# Mutations in an antibody Fv designed against a betaproteobacterial thioredoxin family protein

Target, a thioredoxin family protein from Betaproteobacteria: MTINKIAQGLHRLLLASLLVLGLAQAALAEPARAYTDAAFKAAMAEGKAVLVEVHADWCPACKKQAPLLDALSQEAPYTTIVRFRVDFDQPGTALKTLKVNSQASLLLFKGNKEIARSAFDLDPRSIRTMLAKAG

Starting Fv: VH: QVQLVQSGAEVKKPGASVKVSCKASGYTFTDYLIHWVRQAPGQRLEWMGWIYPGSGKTRYSQKFQDRVTITRDTSTTTAYMELSSLRSEDTAVYYCALMDEDNPYFFKSIWGQGTMVTVSS VL: DIVMTQSPDSLAVSLGERATINCKSSQSHLNKDASDKQFAWYQQKPGQPPNLLIYWASKRASGVPDRFSGSGSGTDFTLTISSLQAEDVAVYYCHQRLGWLPTFGGGTKVEIK

The two are predicted to dock like this:
């Protein structure tokens, strides 16, 4: 009987945790995914706001910028912004397509249009102001 | 204390190669670009290239890309610049440098003492 | 490569007078703020390596006296020495590192008149 009551308590705790994680997961932003022209076009065609981050591992500004983006993307209403990351060192066609010549660039798209871009923005207030344009 | 210490002066003949070393200390060697910059007597600064020691990734100036090789040894925290097919116009002081204006807490610019390379017949 | 053009090539200024050095880049970043954040001024005295003077176009590096100021944005930048002192005799270089290909200007030699 004691083992069954502990198992029931664990089961209810697990169900409550899954409900919280499920609700939190429904509200959580997805991590940035690798940029491809196809995935970018698909997200735009679905009418989503899209943020493109241009990143290089050797770039100190990029290392500072990335955690800011991760934190801000978890704030409502920004959780629905689709995030792509371009590897500046192996960009394929992305830099030419996006007309970007610098790492630490951010590009925001909505309505099949680029609505904002910045480079070397390390200020969370400035980045938040940019993201708010999508909404 | 962040420091870059370079190898000593060299005298070379045309057609030879030179390899200059740059020993780094006082910071995490793998985290920051090391640049190589030269200056001929009475002339402007010329950027030659950089290395990211964490991966060994390099970028070179178009002027030098066919003759320069930048490498590093992470176990000795040392960067190297090798310039081949030397000509008399390669006579210059060669610097290694940290140029990281985005670093809010440590250095923004640290230069080695320079290495004079003289190319003469 | 981005070409940085300094003017004048040399400048003679009386002690206590203002010195002004201009730098123009051949190409701007698509975002003006990025150009400023990748623009610097260096001072080089004879027999010494260059020293950082101004970063992010207008921020003085540690230990740089208030008489030095940087201004401008985009493609046009200016270094001003409001009251030239004897220790300011040097060559001054503008520098940019947009993208992954840094370049220097040609230098401006500042002398006492």
């Amino acid at each position: 009987m004691t083992i069954n009551k502990i198992a029931q308590g664990l089961h209810r705790l697990l169900l409550a945790s899954l409900l919280v994680l499920g609700l939190a997961q429904a509200a959580l932003a997805e991590p940035a995914r690798a940029y491809t022209d196809a995935a970018f076009k698909a997200a735009m065609a679905e009418g989503k706001a899209v943020l493109v981050e241009v990143h290089a591992d050797w770039c100190p500004a990029c290392k500072k910028q990335a955690p800011l983006l991760d934190a801000l993307s978890q704030e409502a209403p920004y959780t629905t912004i689709v995030r792509f990351r371009v590897d500046f060192d192996q960009p394929g066609t992305a830099l030419k397509t996006l007309k970007v010549n610098s790492q630490a660039s951010l590009l925001l798209f909505k309505g099949n249009k680029e609505i904002a871009r910045s480079a070397f923005d390390l200020d969370p207030r400035s980045i938040r102001t940019m993201l708010a344009k999508a909404g | 204390q962040v420091q870059l210490v370079q190898s000593g002066a060299e005298v070379k003949k045309p057609g030879a190669s030179v390899k200059v070393s740059c020993k780094a200390s006082g910071y995490t060697f793998t985290d920051y670009l090391i640049h190589w910059v030269r200056q001929a007597p009475g002339q402007r600064l010329e950027w030659m290239g950089w290395i990211y020691p964490g991966s060994g990734k390099t970028r070179y100036s178009q002027k030098f890309q066919d003759r320069v090789t930048i490498t590093r040894d992470t176990s000795t925290t040392t960067a190297y610049m090798e310039l081949s097919s030397l000509r008399s116009e390669d006579t210059a002081v060669y610097y290694c440098a940290l140029m990281d204006e985005d670093n809010p807490y440590f250095f923004k610019s640290i230069w080695g003492q320079g290495t004079m390379v003289t190319v003469s017949s | 490569d981005i070409v940085m053009t300094q003017s004048p090539d040399s400048l003679a200024v009386s002690l206590g007078e203002r010195a002004t050095i201009n730098c123009k880049s051949s190409q701007s970043h698509l975002n003006k703020d990025a150009s400023d954040k990748q623009f610097a001024w260096y001072q080089q005295k004879p027999g010494q390596p260059p020293n950082l003077l101004i970063y992010w176009a207008s921020k003085r590096a540690s230990g740089v006296p208030d008489r030095f100021s940087g201004s401008g944005s985009g493609t046009d930048f200016t270094l001003t020495i409001s009251s030239l002192q004897a220790e300011d005799v040097a060559v001054y270089y503008c520098h940019q590192r947009l993208g992954w290909l840094p370049t220097f200007g040609g230098g401006t030699k500042v002398e006492i008149k």

The site comprised the helical residues Pro60, Ala61, Lys63 and Lys64, the strand Arg117–Ala119, and loops bearing Asp57, Trp58, Phe88, Asp89, Lys99–Gln103, Phe120 and Leu122. Target residues appear without a prefix, while H: and L: denote the antibody's heavy and light chains, each numbered sequentially.

All structures and binding outcomes were computed rather than measured. Each mutant was made from, and compared with, the working design, meaning the best obtained up to that point.

## Mutant 1

H:Leu33→Arg + H:Phe106→Asp + L:Leu30→Glu was predicted to enhance affinity greatly and became the working design. In CDR-H3, H:Asp106 formed a salt bridge with Lys64, where phenylalanine had made no stable contact. H:Arg33 in CDR-H1 lay against Trp58, as leucine had, while L:Glu30 in CDR-L1 gave up leucine's contact with Lys99. The new charge pair plausibly helped, although no mutation was isolated.

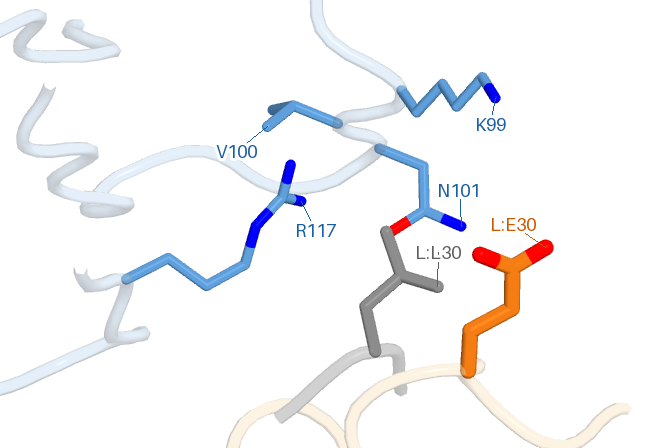
L:Leu30→Glu near Lys99, Val100, Asn101 and Arg117, with the old side chain gray, the new one orange and target residues blue. These views use one predicted model apiece and draw its polar contacts as dashes; only those that persist from model to model count as bonds in the text.

## Mutant 2

The prediction for H:Arg33→Leu + H:Asp106→Tyr + L:His29→Leu was far worse, and the mutant was discarded. No reliable complex could be modelled. The mutations replaced the arginine against Trp58, the acid paired with Lys64 and a histidine hydrogen-bonded to Asn101, but their separate effects could not be resolved.

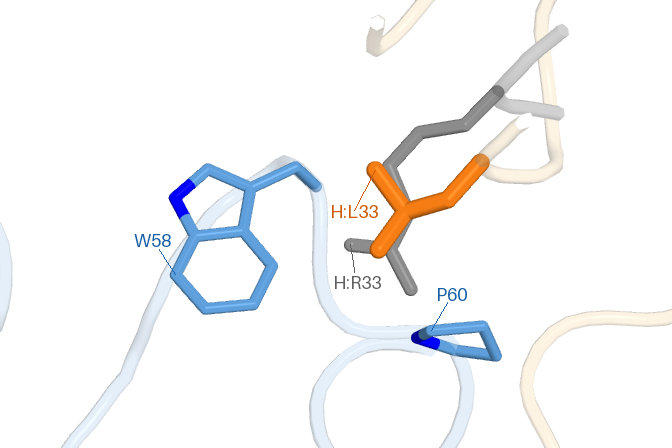
H:Arg33→Leu beside Trp58 and Pro60.

## Mutant 3

The H:Asp31→Gly + H:Tyr52→Trp mutant was modelled to bind less well and was not retained. H:Gly31 preserved the backbone hydrogen bond to Lys63, which needs no side chain. In CDR-H2, H:Trp52 still rested on Asp57 and Trp58 but lost tyrosine's hydrogen bond to the Asp57 backbone. Removing an acid near Lys63 may also have contributed.

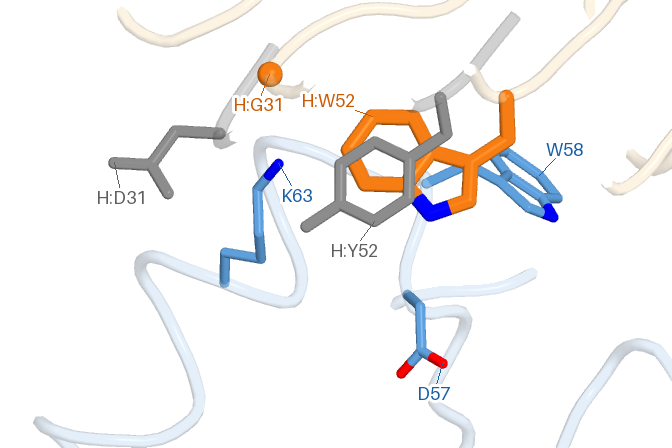
H:Tyr52→Trp + H:Asp31→Gly with Asp57, Trp58 and Lys63.

## Mutant 4

H:Arg59→Gly + L:Glu30→Gln was predicted to preserve affinity, leaving the working design unchanged. Glycine removed the CDR-H2 salt bridge to Asp89, and neither residue at L:30 engaged the target consistently. L:His29 gained a hydrogen bond to Ser102, so the bridge appeared either dispensable or compensated.

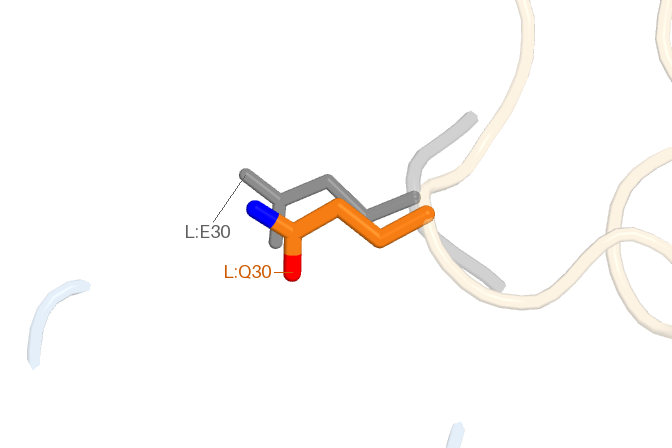
L:Glu30→Gln, with the old binder overlaid on the new pose and no target residue close enough to draw.

## Mutant 5

For H:Trp50→His + H:Asp106→Ser + L:Gly99→Lys, the computed outcome was much worse, and the mutations were dropped. The smaller H:His50 lost tryptophan's contact with Trp58, and neutral H:Ser106 only grazed Pro60 instead of pairing with Lys64. In CDR-L3, L:Lys99 exchanged a backbone hydrogen bond to Gln103 for backbone bonding and packing with Asn101, while L:Gln38 reached Ser102. CDR-H2 also lost its Asp57 hydrogen bond and Asp89 contacts, suggesting a broadly disturbed fit.

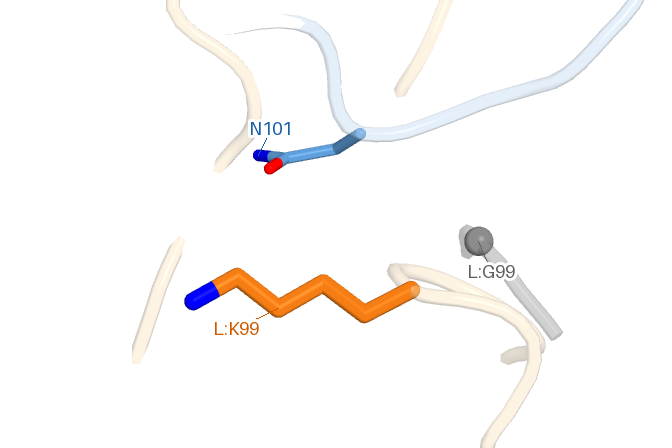
L:Gly99→Lys beside Asn101, with the old binder overlaid on the new pose.

## Mutant 6

The H:Tyr32→Val + H:Tyr52→Trp mutant was expected to bind about as well as the working design, which was kept. H:32 made no persistent contact in either form. H:Trp52 again packed without bonding to the Asp57 backbone, but hydrogen bonds appeared from the H:Asp102 backbone to Lys64 and from L:Trp100 to Asp89. Tryptophan therefore seemed tolerable in this context.

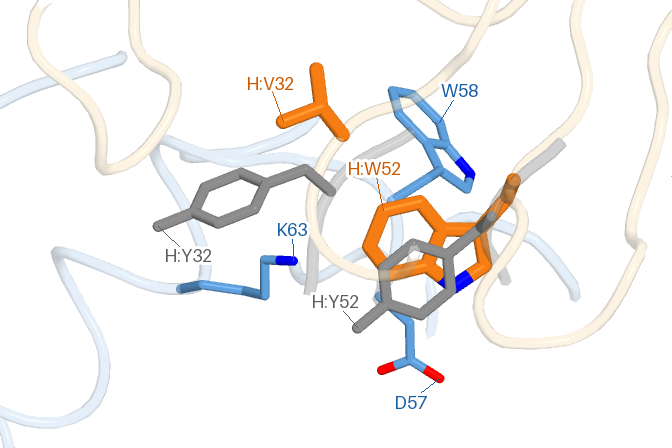
H:Tyr52→Trp + H:Tyr32→Val with Asp57, Trp58 and Lys63.

## Mutant 7

L:Glu30→Leu + L:Asp33→Glu was predicted to enhance affinity, and both mutations were carried forward. The restored leucine packed against Asn101, where glutamate had found no lasting partner. L:Asp33 had only brushed Ala119, whereas L:Glu33 lay against it and hydrogen-bonded to its backbone. The extra methylene probably brought the carboxylate within reach of the strand.

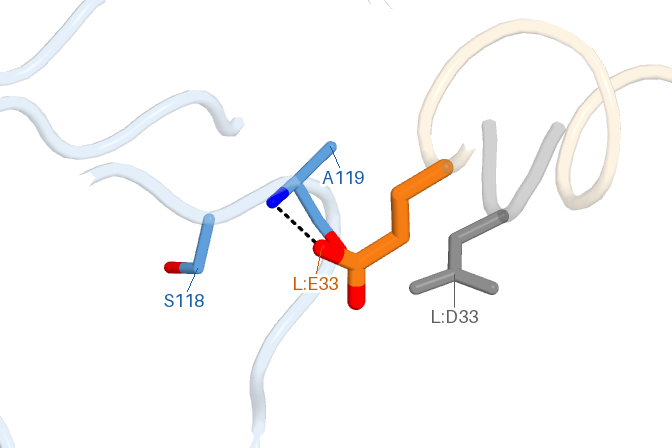
L:Asp33→Glu beside Ser118 and Ala119.

## Mutant 8

In a word, the prediction for H:Glu101→Asp + L:Lys37→Tyr was worse, and the pair was set aside. Neither acid at H:101 made steady contact. L:Tyr37 in CDR-L1 kept the packing on Phe120 but lost lysine's hydrogen bonds to the Ala119 and Phe120 backbone, and L:Glu33 stopped packing on Ala119. These losses may have gone uncompensated.

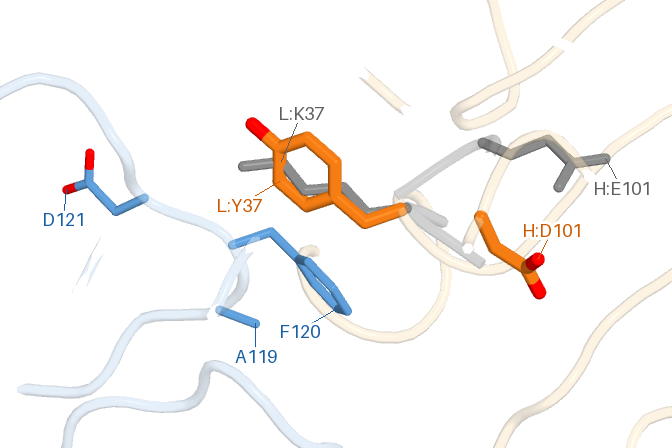
L:Lys37→Tyr + H:Glu101→Asp with Ala119, Phe120 and Asp121.

## Mutant 9

The H:Asp31→Glu + H:Tyr105→Leu mutant showed similar modelled binding and was not adopted. The longer H:Glu31 added a salt bridge to the existing backbone bond with Lys63, and L:Leu30 gained contact with Lys99. H:105 remained unengaged. The contacts did not explain the lack of benefit.

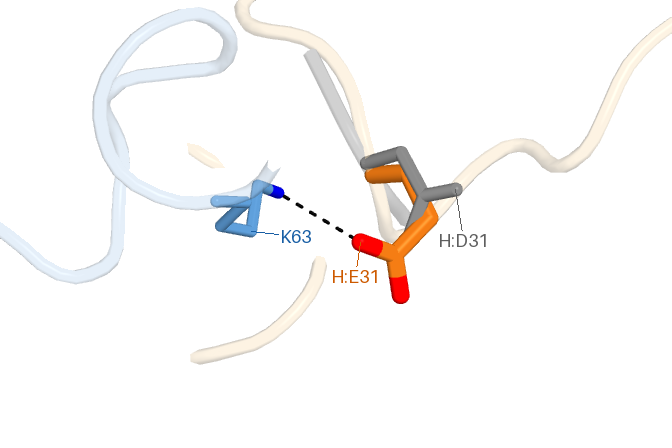
H:Asp31→Glu beside Lys63.

## Mutant 10

H:Lys57→Asp + L:Lys37→Tyr + L:Leu98→Gln was predicted to reduce affinity and was discarded. H:Asp57 lost lysine's contact with Asp89, consistent with repulsion between acids, and L:Gln98 barely reached Asn101, against which leucine had packed. L:Tyr37 again touched Phe120 without lysine's backbone bonds, and L:Glu33 lost its bond to Ala119. New hydrogen bonds from L:Gln38 to Ser102 and Gln103 apparently did not compensate.

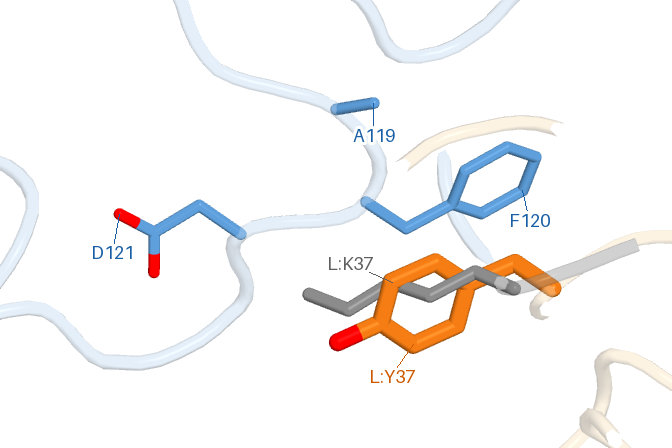
L:Lys37→Tyr near Ala119, Phe120 and Asp121.

## Mutant 11

The computed outcome for H:Asp102→Glu + L:His29→Asp + L:Lys37→Tyr was better, and this became the working design. H:Asp102 had rested on Phe120, whereas the longer glutamate settled against Pro60, Ala61, Lys64 and Leu122 and formed a salt bridge with Lys64. L:29 had no stable partner before or after, and L:Leu30 gained Lys99. The losses around L:Tyr37 matched those in mutant 8, making H:Glu102 the likeliest, though unproven, source of the gain.

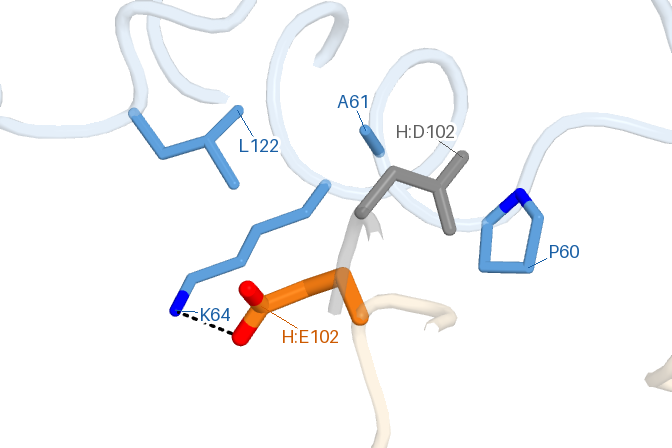
H:Asp102→Glu with Pro60, Ala61, Lys64 and Leu122, the old binder overlaid on the new pose.

## Mutant 12

The H:Asp31→Leu + L:Gly99→Tyr mutant was expected to bind far less well and was rejected. It yielded no dependable pose. H:Asp31 had lightly touched Pro60 and Lys63, while L:Gly99 had sat close to Trp58, Phe88 and Asn101–Gln103. A tyrosine ring may not fit that space, although the leucine could share responsibility.

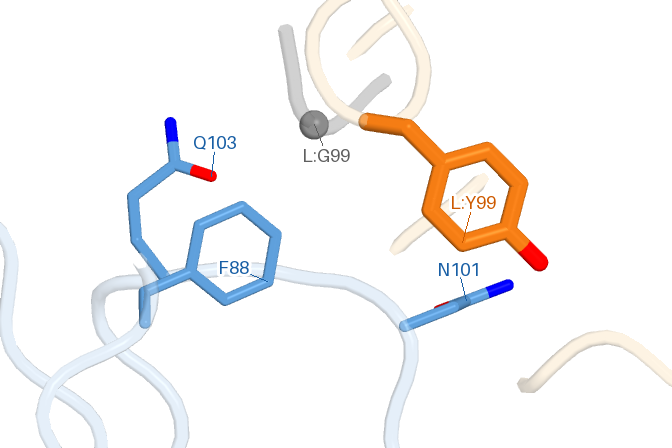
L:Gly99→Tyr near Phe88, Asn101 and Gln103, with the mutant overlaid on the earlier design's pose.

## Mutant 13

H:Glu102→Asp + L:Leu30→Phe + L:Arg97→Gly was predicted to preserve affinity, so the working design stood. The shorter H:Asp102 left Lys64 and its neighbours for Phe120 and a hydrogen bond with Gln103. H:Asn103 and H:Pro104 gained contact with Pro60, the latter also with Ala61, possibly offsetting the loss. L:Phe30 kept Lys99 but traded Asn101 for Val100, and L:97 remained unengaged.

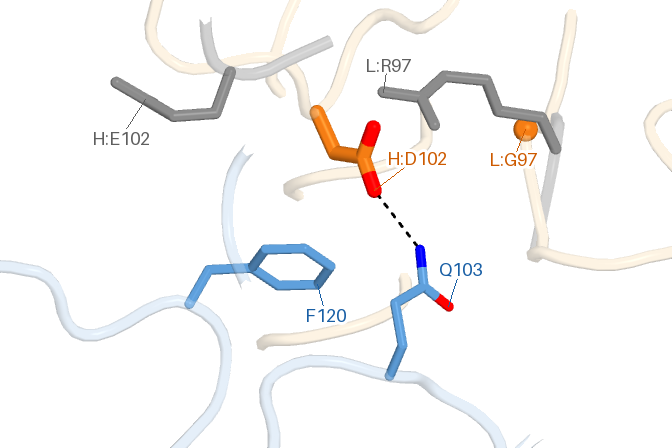
H:Glu102→Asp + L:Arg97→Gly with Gln103 and Phe120, the old binder overlaid on the new pose.

## Mutant 14

The prediction for H:Glu102→Asp + L:Glu33→Asp + L:Tyr37→Phe was far worse, and none was kept. H:Asp102 retained only Pro60, which H:Tyr32 no longer touched, and L:Asp33 lost the backbone bond to Ala119. H:Asp106 took over the Lys64 salt bridge, and L:Phe37 packed on Ala119 as well as Phe120. Shortening both acids together probably cost more than these contacts returned.

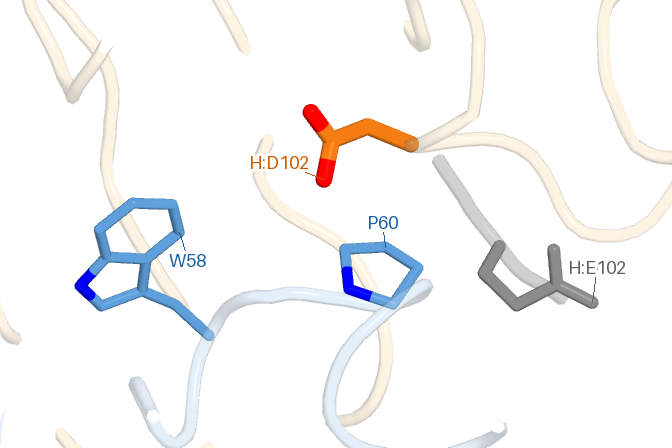
H:Glu102→Asp near Trp58 and Pro60, with the old binder overlaid on the new pose.

## Final design and target preferences

Mutant 11 was best overall, with a confidently modelled interface and far better predicted binding than the start. It carried H:Leu33→Arg + H:Asp102→Glu + H:Phe106→Asp + L:His29→Asp + L:Asp33→Glu + L:Lys37→Tyr.

Final Fv: VH: QVQLVQSGAEVKKPGASVKVSCKASGYTFTDYRIHWVRQAPGQRLEWMGWIYPGSGKTRYSQKFQDRVTITRDTSTTTAYMELSSLRSEDTAVYYCALMDEENPYDFKSIWGQGTMVTVSS VL: DIVMTQSPDSLAVSLGERATINCKSSQSDLNKEASDYQFAWYQQKPGQPPNLLIYWASKRASGVPDRFSGSGSGTDFTLTISSLQAEDVAVYYCHQRLGWLPTFGGGTKVEIK

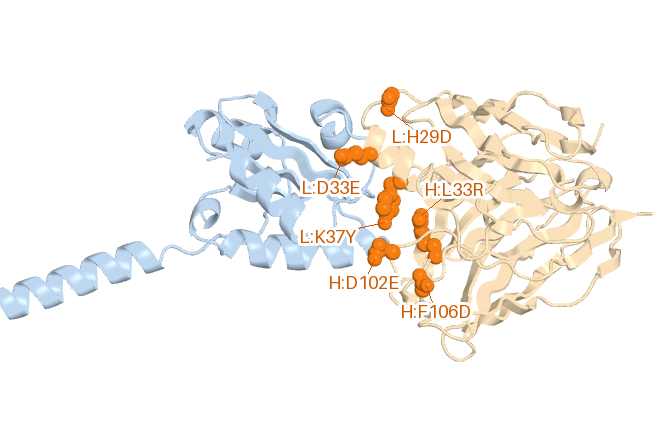
The final complex, with the target pale blue, the binder pale orange and side chains differing from the start as orange spheres.

With the caveat that mutations were always combined, the predictions favored an acid facing Lys64, from H:106 or H:102, and glutamate at L:33 to reach the Ala119 backbone. Trp58 was covered by the large side chains of H:Arg33, H:Trp50 and H:Tyr52, and acidic Asp89 was met by basic H:Lys57 and H:Arg59, the latter apparently less important. Leucines at L:30 and L:98 suited the Lys99–Asn101 loop. L:Tyr37 covered Phe120 but was not shown to improve on lysine.

The predictions argued against enlarging L:Gly99, shrinking H:Trp50, placing an acid opposite Asp89, leaving Lys64 without an acidic partner, or shortening H:Glu102 and L:Glu33 together.